Scientist: The target is a DUF7344 domain-containing protein from Natrialbaceae: MIGHSPEGDVVRYSDSDNQSLEVVFGLLANQRRRYVLMCLIDHSEAIALADLAEDVAVRGNKGAITEISKEKVRTIHTSLYHTHIPKLVEAGAVEYDQDRDLVRTSETSERVQHLLSIAADGEEDR

The starting binder is: PTIEGEIYPGATYTEEPEESPDPDEPIVTLTLRGPRLPITTRRVTISDARMLIYIFRRWLKEKNQ

Modelled complex:
């Protein structure tokens, strides 16, 4: 029960954040978007979209590389470029430098990180 | 107050469904309702619906003790 105070209450859940709870659940409503966010949180620097697509493919295959084809990675890359990265950018969760083809987390709220950590626990149990 | 998550197969609402990486996996309608979350309805894969329900229940338990 340490660090509990009225000033430190969960007022960050009030509507001052960039993403409301409804928006965050929308971002987490697709497995590929969850994997993108998990990858980007693990990196402090921007990463290339192609590398992100490979990491997403590996996560979806539970780390086994023997079943991951180049065609599957290309399909994921196309999906990220046309659908998921735009949604994440629109919600303010990531930044995409199209000229350099680099993706990074923007200002990730505590709510996004918290809910994503719960999602990660659920993935480990299958 | 209780947590509600309902999954409806094949519902046709105005919302566009989420992209499915497996075209054979069914798209369902998920409605979430709970404290501090307005009623939200989404068309997602059944796997993603189950994940969202899990996340929502865990998050609510942490906030309510």

Colleague: Every structure and binding outcome here is computed rather than measured.

Scientist: How do binder swaps E18H, M51L, W59Y and E62F affect the bound state? On the target, E18 pairs with R33, M51 contacts R34, A119, G122 and E123, W59 meets L21 and L115, and E62 hydrogen-bonds to H114.

Colleague: It is predicted to be greatly destabilised. No reliable pose emerges, and no single swap can be blamed.

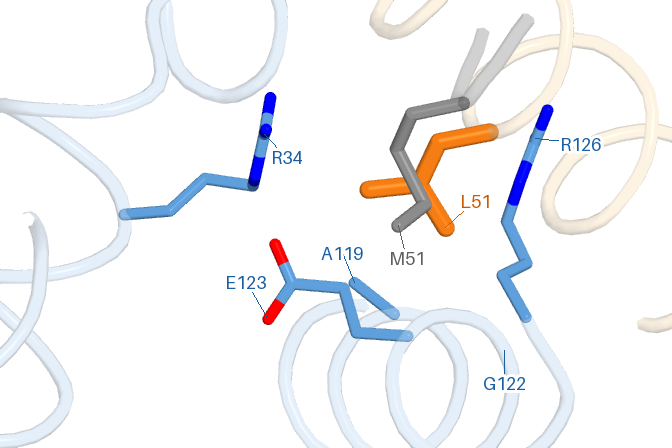
M51L, old side chain gray and new orange, with target R34, A119, G122, E123 and R126 in blue. Only one of the repeated predictions is pictured each time, with dashes for its possible hydrogen bonds; some don't hold up in repeat predictions, and the text doesn't count them.

Scientist: What is expected of P38R, where the proline grazes target E22?

Colleague: Likely improved binding, making it the current lead. R38 only brushes target Y13, but binder I39 now rests against target L21, E22 and F25. That packing may outweigh the salt bridges lost by binder E18 and E19.

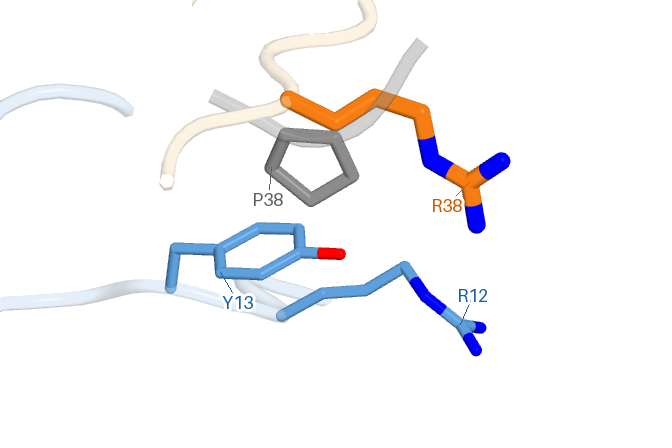
P38R near target R12 and Y13, with the old binder overlaid on the new pose.

Scientist: True or false: R36K, I39V, D48G and M51N leave binding about equal? Besides the I39 and M51 contacts, R36 grazes target Y13, while D48 touches target A29 and N30 and bonds to Q31's backbone and R34.

Colleague: False; predicted binding is far worse. V39 keeps its partners, but K36, G48 and N51 make little or no contact. Releasing target R34 and its surroundings probably contributes.

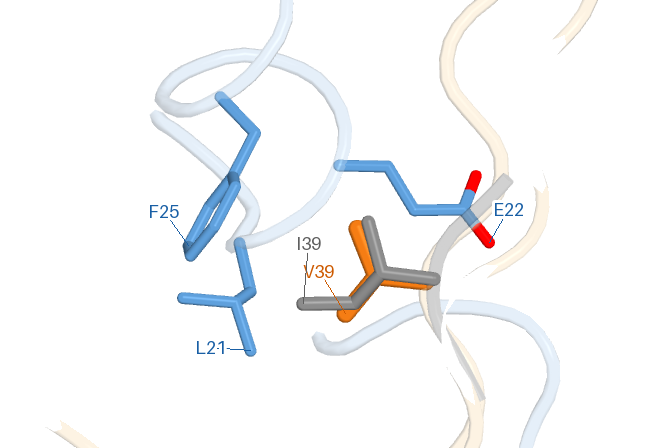
I39V beside target L21, E22 and F25.

Scientist: What do L52D and I55K do to the complex? L52 contacts target F25, L28 and A29; I55 contacts target F25, L115, I118 and A119.

Colleague: The modelled complex is severely destabilised, without a dependable pose. Burying charges in this hydrophobic patch is presumably costly.

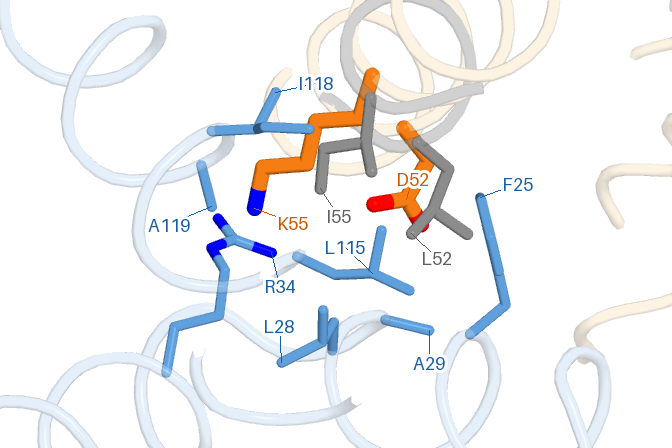
I55K and L52D overlaid on the earlier pose, near target F25, L28, A29, L115 and I118.

Scientist: What is the outlook for R38T, R42S, R58T and E62N? R38 brushes target Y13, R42 lacks steady contact, R58 meets target I118 and D121, and E62 bonds to target H114.

Colleague: Binding is expected to weaken. T38 and S42 sit free. T58 keeps target I118, but the D121 salt bridge and H114 hydrogen bond disappear, which together may explain it.

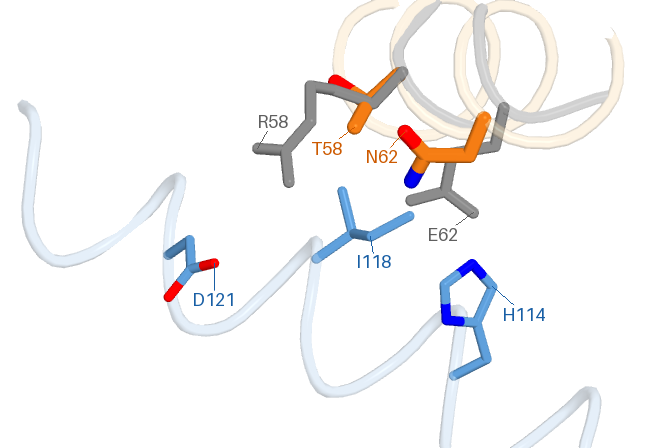
R58T and E62N with target H114, I118 and D121.

Scientist: L37M with E62R roughly matches the current lead: true or false? L37 lies against target Y13 and L21, and E62 bonds to target H114.

Colleague: True, as predicted binding goes, so the lead stays. M37 keeps target L21, and R62 leans on target H114 and I118, perhaps offsetting the lost hydrogen bond and binder R58's lost salt bridge.

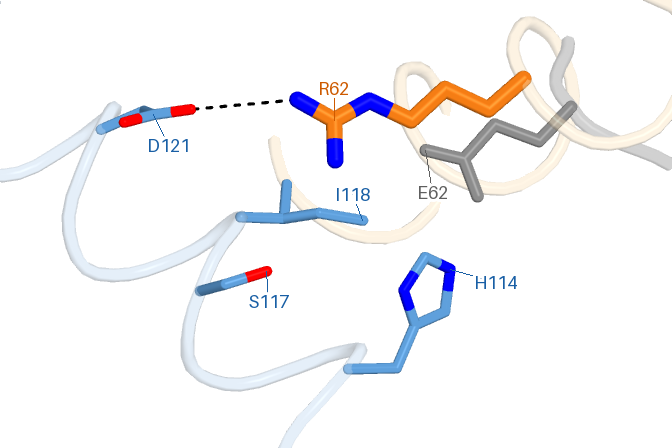
E62R with target H114, S117, I118 and D121.

Scientist: How does the bound state respond to R38P and E62D, replacing the residues beside target Y13 and H114?

Colleague: It is computed to be much less stable. D62 still bonds to target H114, but the pose shifts and binder I39 loses its packing. Proline may suit this strand poorly, though D62 could share the blame.

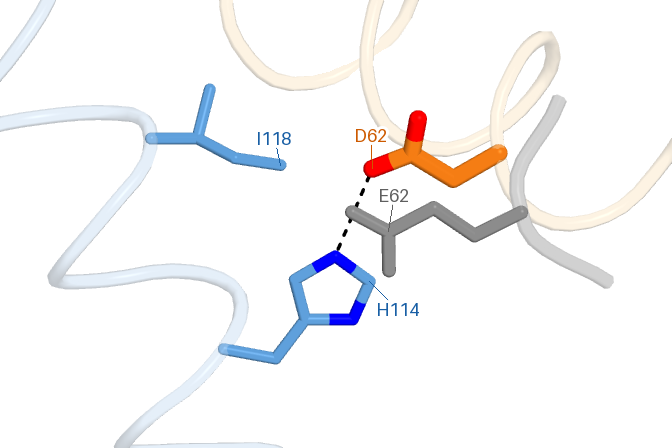
E62D beside target H114 and I118.

Scientist: What should we expect from R36G and R43G? R36, in a loop, skims target Y13; R43, in a strand, has no lasting target partner.

Colleague: Better predicted binding, and this becomes the current lead. Neither glycine holds a target contact, so the contacts don't explain the gain.

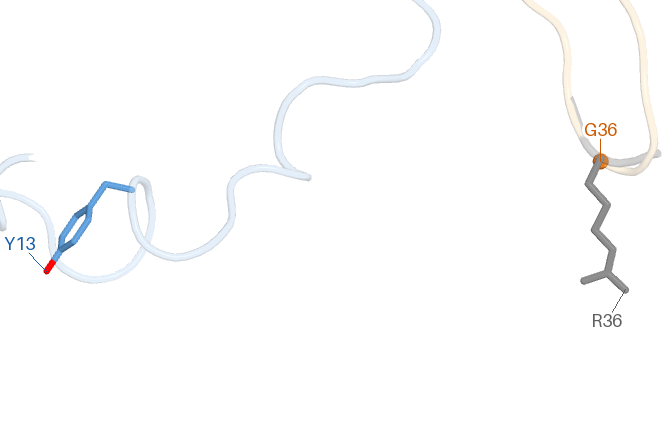
R36G near target Y13.

Scientist: Is binding about equal with R58A? That helix arginine touches target I118 and forms a salt bridge with D121.

Colleague: Yes, by prediction, and the lead is unchanged. Alanine still reaches target I118, suggesting the salt bridge is dispensable.

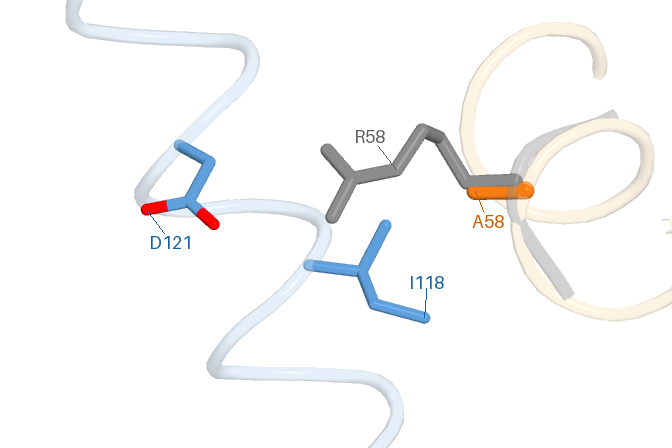
R58A with target I118 and D121.

Scientist: How does E62D alone affect the complex, shortening the partner of target H114?

Colleague: It is predicted to destabilise it. D62 bonds to and presses against H114, but binder M51 loses target A119 and binder I55 loses target L115. The shorter reach may unsettle the helix.

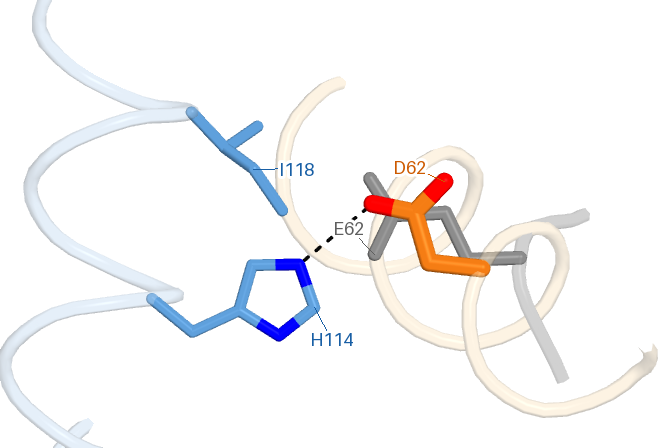
E62D with target H114 and I118.

Scientist: What is the forecast for L37P, Y54M, I55A and R58L? L37 touches target L21; the others all meet target I118, with I55 spanning the hydrophobic patch.

Colleague: Far weaker predicted binding, with no trustworthy pose. Shrinking I55 could leave a cavity and proline could distort the strand, but neither effect is isolated.

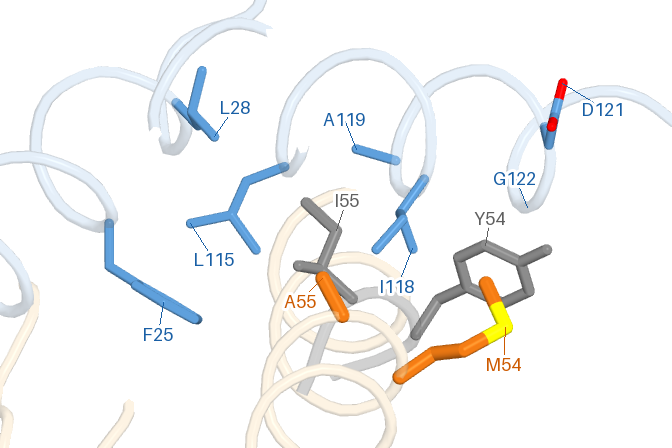
I55A and Y54M near target F25, L115, I118, A119 and G122.

Scientist: True or false: L37R, S47N, M51F and R58A make little difference? L37 meets target L21, S47 bonds to target R126, M51 lies among target R34, A119, G122, E123 and R126, and R58 meets target I118 and D121.

Colleague: False; modelled binding is worse. R37 reaches target N18 and L21, but N47 loses its bond, F51 keeps only target R34 and A119, and A58 just skims target I118. Since R58A alone is tolerated, the other swaps seem likelier causes.

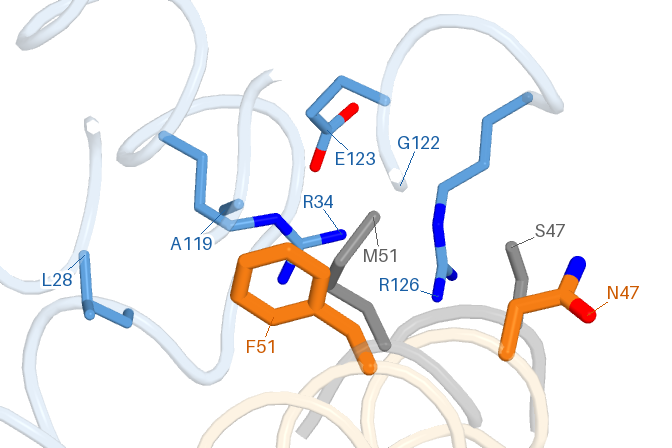
M51F and S47N near target R34, A119, E123 and R126.

Scientist: How do G34A, R58Y, E62D and K63L affect the bound state? G34 and K63 lack steady contacts; R58 meets target I118 and D121, and E62 target H114.

Colleague: It is predicted to be stabilised, and all four carry forward. Binder A34, L60 and L63 gather on target Y13, and binder N64 hydrogen-bonds to it. Y58 keeps target I118, and D62 target H114. Enclosing the tyrosine plausibly outweighs any cost of E62D.

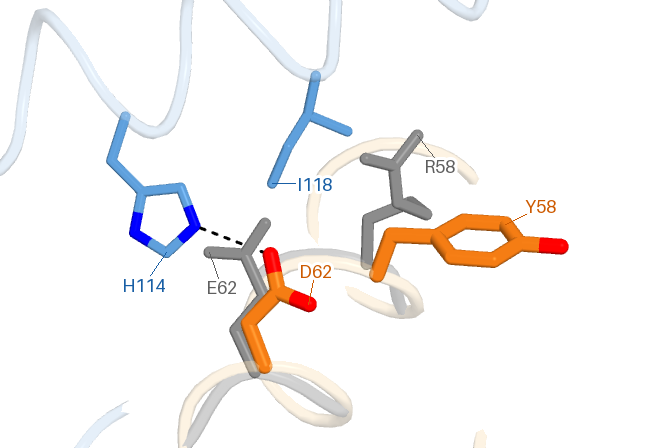
E62D and R58Y near target H114 and I118, with the old binder overlaid on the new pose.

Scientist: What is expected of L37D, where leucine contacts target Y13 and L21?

Colleague: Binding is expected to fall sharply. D37 holds neither, and binder A34 and L60 also leave target Y13. A carboxylate probably disrupts this nonpolar cluster.

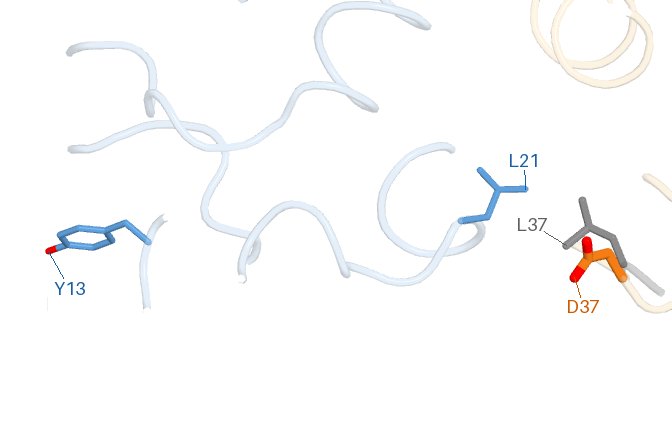
L37D with target Y13 and L21.

Scientist: Does M51E with L63K match the current lead? M51 touches target R34, G122 and E123; L63 covers target Y13.

Colleague: No, computed binding is worse. E51 keeps target R34 and pairs with R126, but sits near the target's negative E123. K63 merely grazes target Y13, which binder A34 and N64 release. Repulsion and lost packing may both contribute.

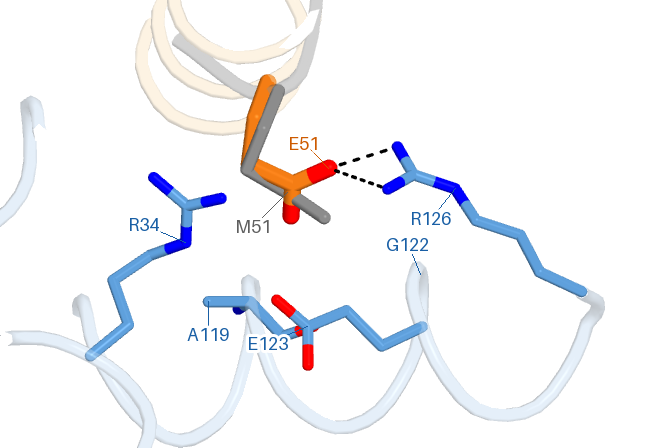
M51E with target R34, A119, G122, E123 and R126.

Scientist: What happens to the complex with I55L and W59S? I55 contacts target F25, L115, I118 and A119; W59 contacts target L21, H114 and L115.

Colleague: It is predicted to be strongly destabilised. L55 keeps its partners and adds target L28, while S59 only skims the target. Losing the large aromatic ring seems the likelier cause, though the swaps come together.

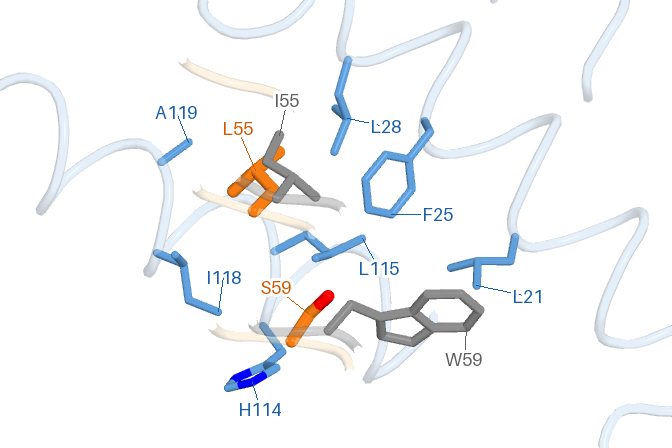
I55L and W59S near target L21, F25, L28, H114, L115 and I118.

Scientist: Which design comes out best overall?

Colleague: The one carrying G34A, R36G, P38R, R43G, R58Y, E62D and K63L, predicted to bind far better than the start: PTIEGEIYPGATYTEEPEESPDPDEPIVTLTLRAPGLRITTRGVTISDARMLIYIFRYWLKDLNQ

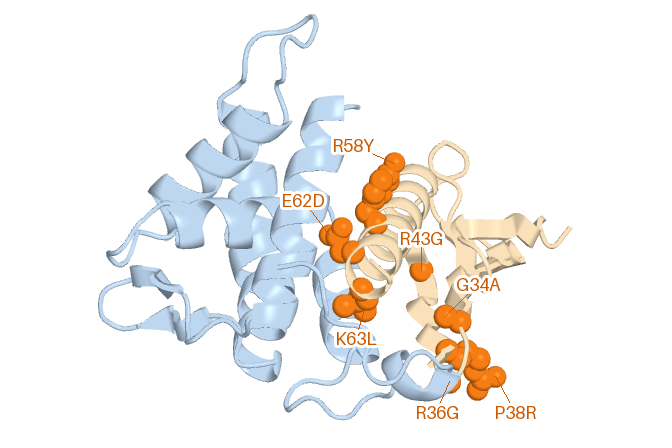
The final complex, target pale blue and binder pale orange, with side chains changed from the start as orange spheres.

Scientist: What does this target want from a binder?

Colleague: The predictions favor a hydrophobic helix face, with binder L52, I55, F56 and W59 covering target L21, F25, L28, L115 and I118. Beside target R34, they favor acidic D48 and flexible, uncharged M51 on the binder. They also favor nonpolar binder residues at 34, 37, 60 and 63 around target Y13, and arginine over proline at 38, with binder I39 against target F25.

Binder position 58 can do without its salt bridge, while the best partner for target H114 at 62 seems to depend on context. Most of this comes from combined swaps, but the predictions argue against charges at 37, 51, 52 and 55, and against much smaller side chains at 48, 55 and 59.